The target is the phage PhiH1 repressor protein from Natrialbaceae, possibly a single domain of it.

Target sequence: MTDDDAEWMAPIDEELLELLRDEELFMPDQLAEEVEPRAPHVAYRCRELAKYGLATKHAMGMYDLSELGERYLAGDIDPSELEPEDA

Starting nanobody, numbered sequentially along the chain: QVQLVESGGGSVQAGGSLRLSCAASGSTSSLDSMGWFRQAPGKEREGVAALVIETGKTYYANSVKGRFTVSLDNAKNTVYLQMNSLKPEDTALYYCAAGLPSKSPPYGGGYVNYWGQGTQVTVSA

Predicted structure:
């Protein structure tokens, strides 16, 4: 139903966000061990998820799921309405 | 500004343990995260372990999981790295690192804003 809610999202994004539900922080190369795309693509998607606020990038390149990301996974957010951070 | 001072480095034989300390001083209430990087000769600097100060969530590189533990003493503004079951491959200069939160909403990335001078860890076979 919501597979293509936003043009900025890629098919792998929801899987990455589910992996980030853990109570720990992750770097993209750790996430890449659990998914099909290679590590550089996973790193790119993590940065995009953070730009749109679904993940939080901490110092040292670590990521966790943001509060907005939790709401997205719960179906409470329309990701097409999100705006990216200026890079 | 924030100053980071590492201590606890040294030489140890494989299988041994060391505990690194990093005391933060200055404007430390603004920090988002603290942690440890390391750099071996001829290699790029890599993240080892870290934590987010507000939540206590931790990160560990795969190569150190189960052997290293990062922790924070809030009263002393000090982060520790307990290193057990050390291997020669752990030999490196270890840096304390700290980062500020993004100035944008939580959508942005964080950066390492402060580095310590580094403390050498050498593990002999």
């Amino acid at each position: 139903m919501t597979d293509d809610d936003a043009e900025w999202m890629a098919p792998i994004d929801e899987e990455l966000l589910e992996l980030l539900r853990d109570e720990e922080l992750f770097m993209p190369d750790q996430l890449a061990e659990e998914v099909e795309p290679r590590a550089p693509h996973v790193a790119y998607r993590c940065r995009e998820l953070a730009k749109y606020g679904l993940a939080t990038k901490h110092a040292m390149g670590m990521y966790d799921l943001s509060e907005l990301g939790e709401r997205y996974l719960a179906g409470d957010i329309d990701p097409s309405e999100l705006e990216p951070e200026d890079a | 500004q924030v100053q980071l001072v590492e201590s606890g480095g040294g030489s140890v034989q494989a299988g041994g343990s060391l505990r690194l300390s990093c005391a933060a001083s200055g404007s430390t209430s603004s920090l988002d995260s603290m942690g440890w990087f390391r750099q071996a000769p001829g290699k790029e600097r890599e993240g080892v372990a870290a934590l987010v100060i507000e939540t206590g969530k931790t990160y560990y590189a795969n190569s150190v999981k189960g052997r290293f533990t990062v922790s924070l003493d809030n009263a002393k503004n000090t982060v520790y790295l307990q290193m057990n079951s050390l291997k020669p491959e752990d030999t490196a200069l270890y840096y304390c690192a700290a980062g500020l939160p993004s100035k944008s909403p939580p959508y942005g990335g964080g950066y390492v804003n402060y580095w310590g001078q580094g403390t050498q860890v050498t593990v002999s076979a």

Every structure and outcome here is a computed prediction, and none has been confirmed by experiment.

## Y107K

The binder's Y107, in CDR3, packs against target E85. Is Y107K predicted to bind better than the parent, our best design so far?

Result: No, they are on par. K107 finds no lasting contact, despite a charge that could suit E85. Elsewhere, binder D32 gains a hydrogen bond to the backbone of target A59.

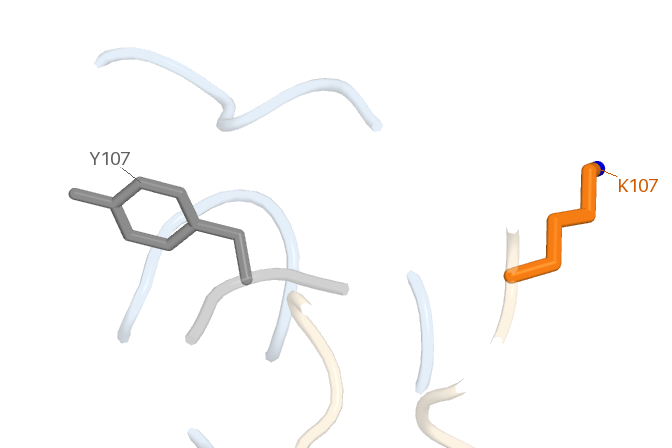
Y107K, with the old binder overlaid on the new pose, the old side chain gray and the new orange; target residues, otherwise blue, are too distant to draw. Throughout, dashed lines are the polar contacts of just the one model drawn; only those that persist from model to model count as bonds in the text.

## V112P

V112, also in the binder's CDR3, rests on target M60. Is V112P predicted to be worse at binding?

Result: No, they are comparable. Proline packs on M60 too, and binder Y111 adds a backbone hydrogen bond with target A59. Either compact, nonpolar side chain seems to serve.

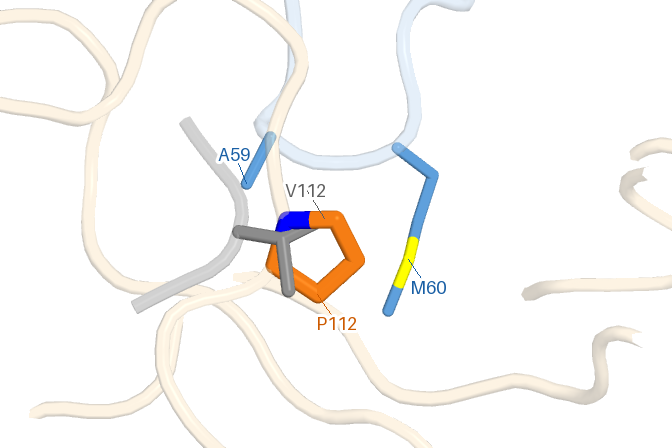
V112P with target A59 and M60.

## K57R

In CDR2, binder K57 packs against target E23, L25 and D64, forming a salt bridge with D64. Does K57R retain less predicted affinity?

Result: No, about the same. Arginine preserves all these contacts, probably because it is also long and positive. Binder Y107 loses touch with target E85.

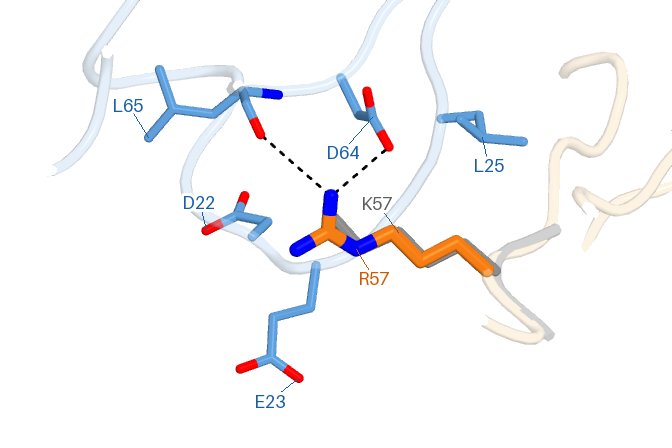
K57R with target D22, E23, L25, D64 and L65.

## Y107S

Serine replaces binder Y107, the ring lying against target E85. Do we expect a better binder?

Result: No, the two are predicted to be level. S107 makes no stable contact, which suggests that the ring's packing is worth little.

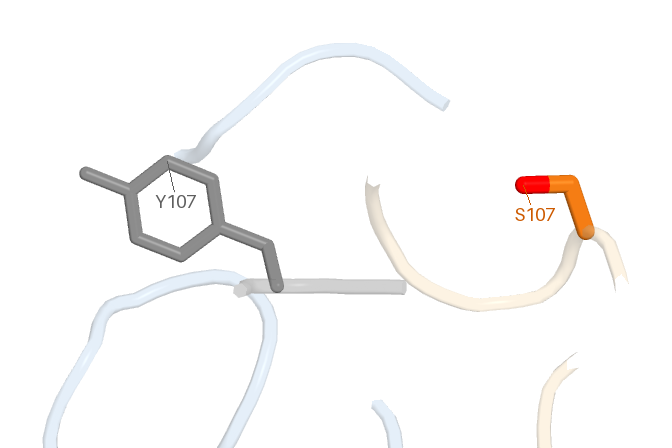
Y107S, with the old binder overlaid on the new pose and no target residue near enough to draw.

## Y107V

Now valine takes the place of binder Y107 beside target E85. Is modelled binding worse?

Result: No, it is comparable. V107 has no consistent partner. Binder D32, S102 and Y111 gain hydrogen bonds to the target backbone at A59, K57 and M60 respectively, so extra bonds need not bring a predicted gain.

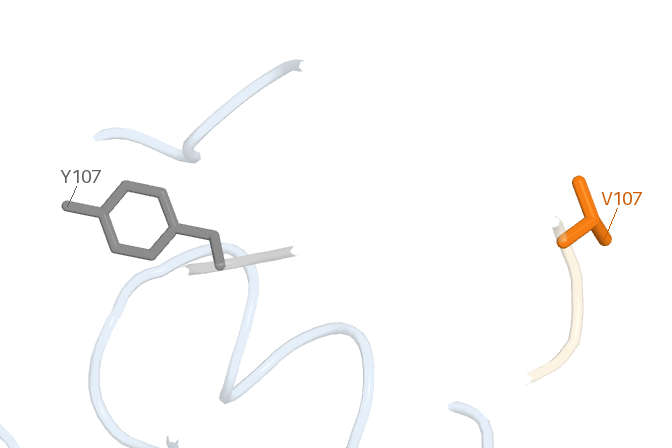
Y107V, with the old binder overlaid on the new pose and no target residue within drawing range.

## G110L

The binder's G110, in CDR3, only grazes target K57, H58 and A59. Does G110L hold less computed affinity?

Result: No, it holds about as much. Leucine finds no firm contact, but others shift. Binder D32 trades its hydrogen bond to target H58 for packing and a backbone bond at A59. Binder Y107 moves from target E85 to R47, and binder K57 leaves target E23. These changes may cancel out.

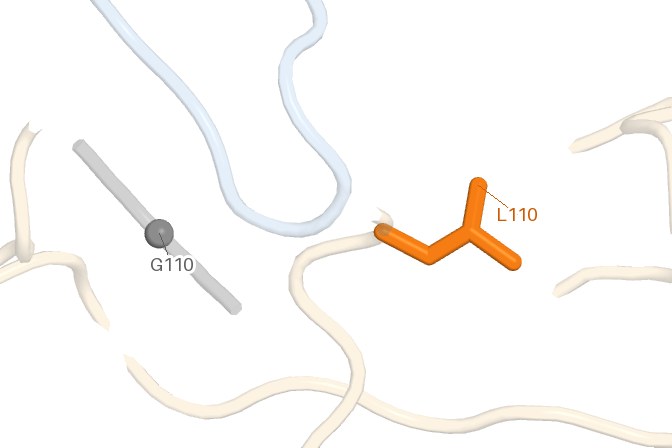
G110L, with the old binder overlaid on the new pose and no target residue close enough to show.

## G109D

Next door, binder G109 brushes target K57. Is G109D predicted to be the better binder?

Result: Yes, and it becomes the parent. D109 still only brushes that lysine. Binder D32 switches from target H58 to packing on A59 and bonding to its backbone, while binder Y107 leaves target E85. G110L shows the same D32 switch without improving, so the contacts do not explain the gain. Loose attraction between aspartate and the nearby target K57 and R47 is one possibility.

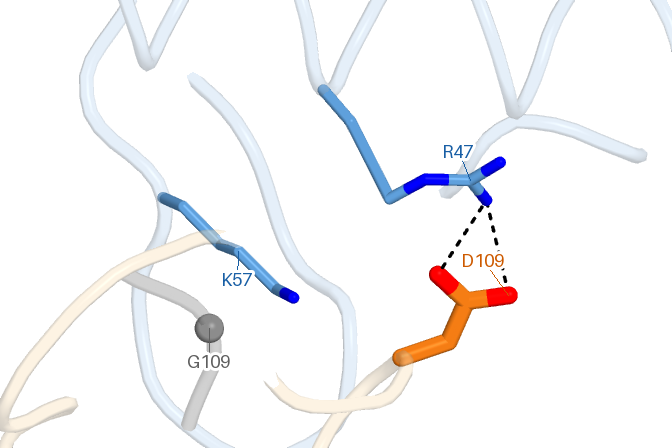
G109D, with the old binder overlaid on the new pose, beside target R47 and K57.

## G99S

Binder G99, at the start of CDR3, lightly touches target A59. Is G99S predicted to bind worse than the parent, which now carries G109D?

Result: Yes, worse. S99 packs on target M60, and binder Y111 gains a backbone bond with target A59. However, binder F37 loses M60, and binder D32 loses its hold on A59. Even a small side chain here may displace more useful contacts.

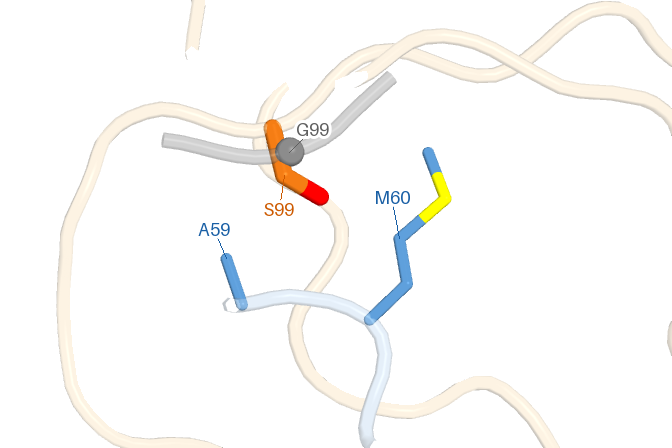
G99S with target A59 and M60.

## L51I

L51, in the binder's CDR2, makes only glancing contact with target M62. Does L51I retain less predicted affinity?

Result: Yes, it retains less. I51 has no lasting target contact, and so small a change hardly explains the drop. Isoleucine branches nearer the backbone, which might disturb how CDR2 sits.

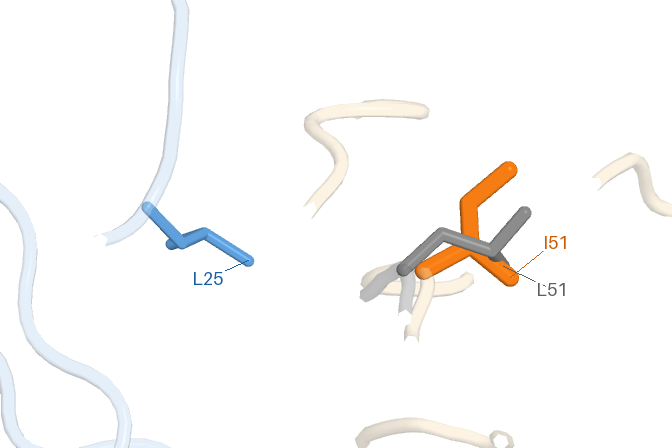
L51I with target L25.

## S33R

In CDR1, binder S33 skims target H58, A59, M60 and M62. Would we expect S33R to bind better?

Result: No, it is predicted to be a far poorer binder. The variant cannot be placed on the target with confidence, so its contacts are unknown. Serine sits close to the target's surface, where a long, charged arginine probably has no room.

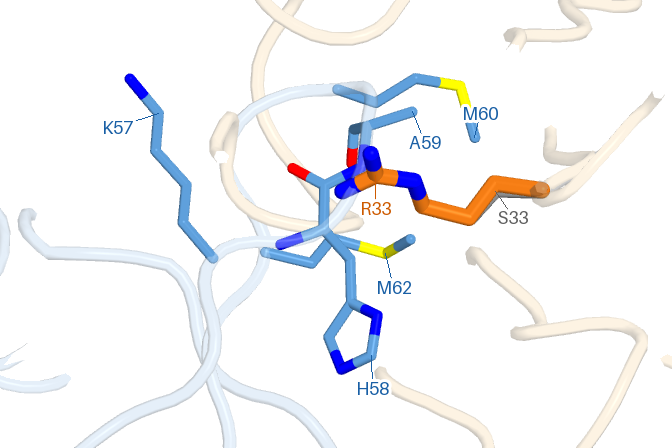
S33R, overlaid on the parent's pose, with target K57, H58, A59, M60 and M62.

## S104P

Binder S104, in CDR3, has no regular partner on the target. Is S104P worse at binding in the prediction?

Result: Yes, it is worse. P104 just reaches target D86, which does not account for the loss. Proline restricts the backbone and may bend the loop unfavorably.

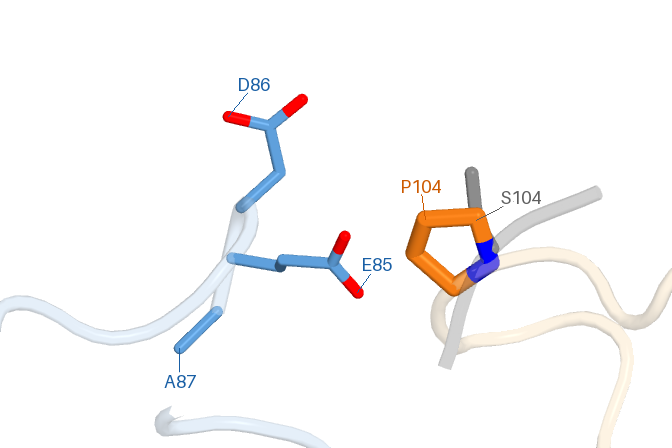
S104P with target E85, D86 and A87.

## Y107R

In the current parent, binder Y107 has no stable target contact. Does Y107R keep less of the predicted affinity?

Result: Yes, less. R107 makes no stable contact either, leaving the drop unexplained. Positive charge alone is a doubtful cause, since lysine is tolerated here, although on the earlier parent.

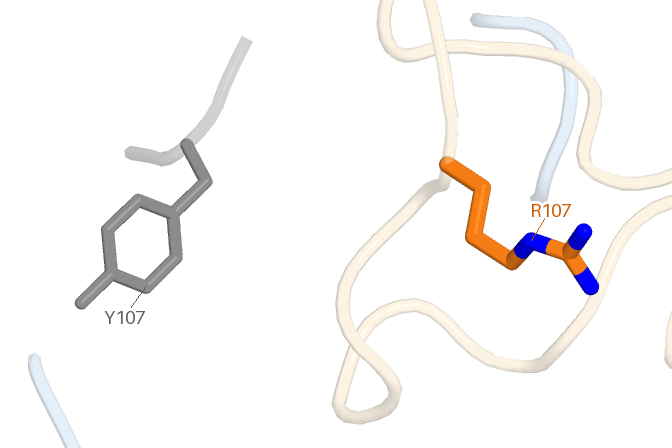
Y107R, with the old binder overlaid on the new pose and no target residue near enough to appear.

## V52G

Binder V52, in CDR2, packs against target L25 and H58. Is V52G a better binder by prediction?

Result: No, they are on par. Glycine only grazes L25, and binder D32 loses its bond to the backbone of target A59. Binder F37 gains packing on target M27, which may compensate.

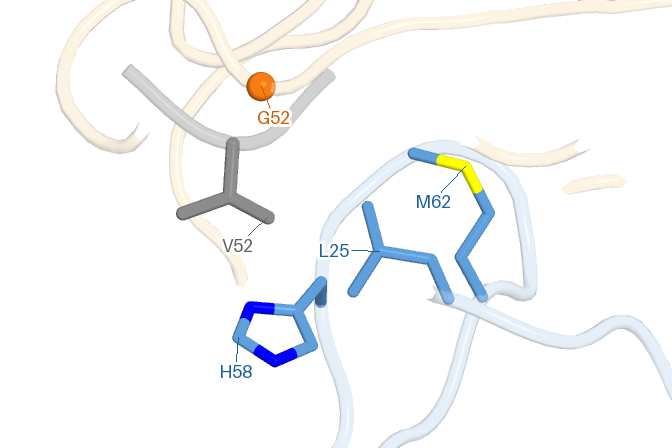
V52G with target L25, H58 and M62.

## Y111L

The binder's Y111, in CDR3, sits in light contact with target A59 and M60. Is Y111L expected to bind worse?

Result: No, predicted binding is comparable. L111 forms a backbone-to-backbone hydrogen bond with M60. Such a bond needs no particular side chain, and the aromatic ring appears dispensable.

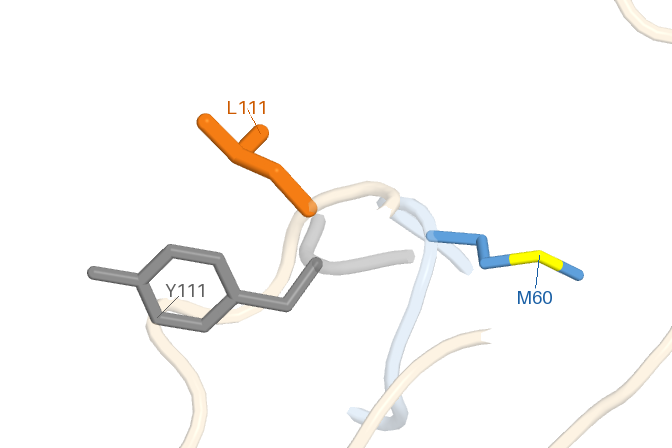
Y111L with target M60.

## D32E

In CDR1, binder D32 packs on target A59 and hydrogen-bonds to its backbone. Does D32E retain less predicted affinity?

Result: No, it holds more, and D32E joins G109D in the parent. E32 keeps the bond to A59, and it also packs against and hydrogen-bonds to target H58. Glutamate has the same charge with one more methylene, and that reach probably lets it engage both residues together.

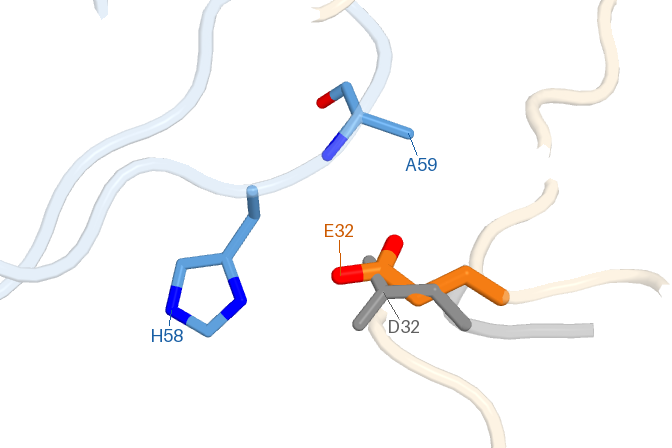
D32E with target H58 and A59.

## S102A

In this parent, the binder's CDR3 residue S102 hydrogen-bonds to the backbone of target K57. Is S102A predicted to bind better?

Result: No, they are evenly matched. Alanine lacks the hydroxyl and loses the bond, but packs against target K57 and H58, apparently a fair exchange.

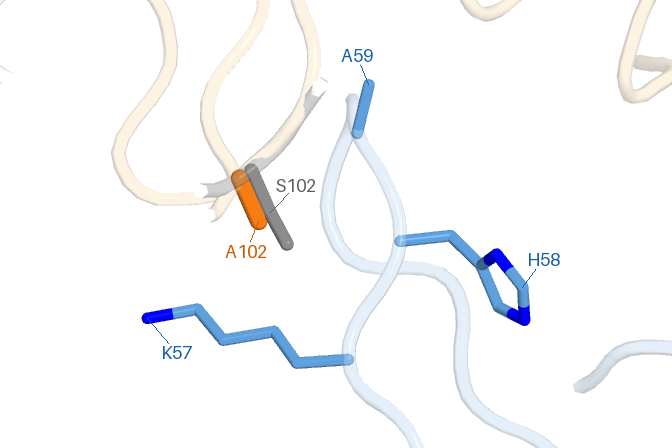
S102A with target K57, H58 and A59.

## T58S

Binder T58, in CDR2, shares a backbone-to-backbone hydrogen bond with target L25. Is T58S computed to bind worse?

Result: No, the two are comparable. The bond survives, presumably because it does not need threonine's methyl group. Binder D109 gains packing and a salt bridge with target R47, plus a backbone bond with target G61. Perhaps offsetting this, binder E32 loses its bond to target H58, and binder F37 comes off target M60.

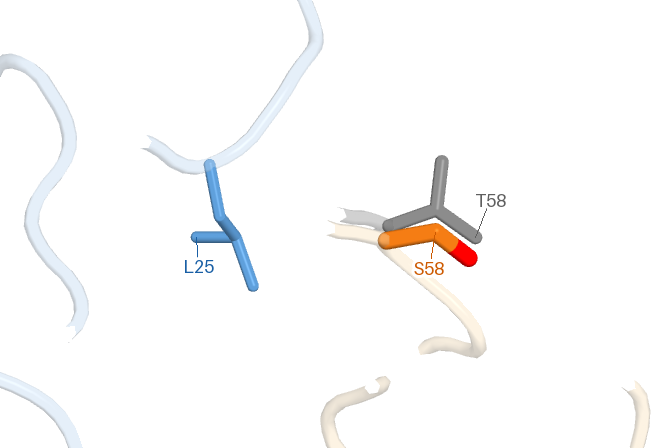
T58S with target L25.

## G108D

Binder G108, in CDR3, makes no consistent contact with the target. Does G108D retain less modelled affinity?

Result: No, about the same, so the parent stays. D108 forms a salt bridge with target K57. Its benefit may be cancelled by the cost of shedding water or by repulsion from neighboring binder D109.

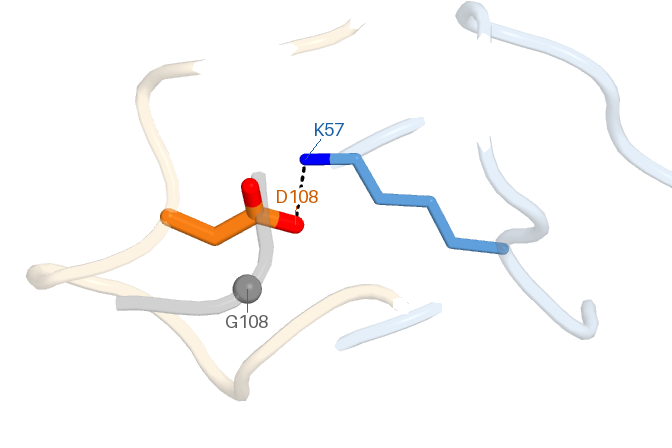
G108D with target K57.

## What the target wants

The best design carries D32E/G109D and is predicted to bind far better than the start, with moderate confidence in the modelled interface.

Final sequence: QVQLVESGGGSVQAGGSLRLSCAASGSTSSLESMGWFRQAPGKEREGVAALVIETGKTYYANSVKGRFTVSLDNAKNTVYLQMNSLKPEDTALYYCAAGLPSKSPPYGDGYVNYWGQGTQVTVSA

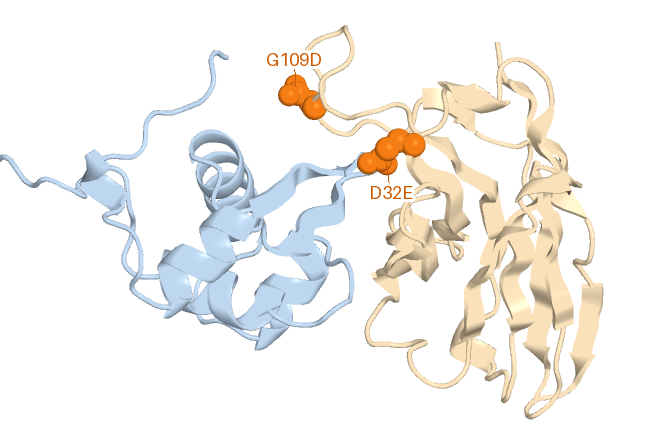
The final complex, with the target pale blue, the binder pale orange and the side chains changed from the start as orange spheres.

The predictions favor a binder that grips the target's K57 to M62 stretch and its E23 to M27 loop. At binder position 32, they prefer glutamate, long enough to bond to both target H58 and A59. At 109, they prefer aspartate to glycine, for less certain reasons.

The target's methionines meet nonpolar side chains: binder F37 and V112 cover M60, and binder A50 covers M62. Binder Y59 spreads across target L25, F26, M27, Q30 and M62. Polar contacts join binder Y60 and N62 to the target helix around Q30 and E33, and binder K65 to target E24. Among these binder positions only 112 is varied, and it accepts proline.

A long, positive side chain at binder 57, lysine or arginine, suits target D64. Binder 58 and 110 hydrogen-bond through their backbones, to target L25 and to M60 and G61 respectively, while binder 102 accepts either serine or alanine.

Above all, the predictions favor keeping binder 33 small and free of arginine. They also favor retaining binder G99, L51 and S104, and avoiding arginine at 107. An added hydrogen bond or salt bridge does not by itself promise stronger predicted binding.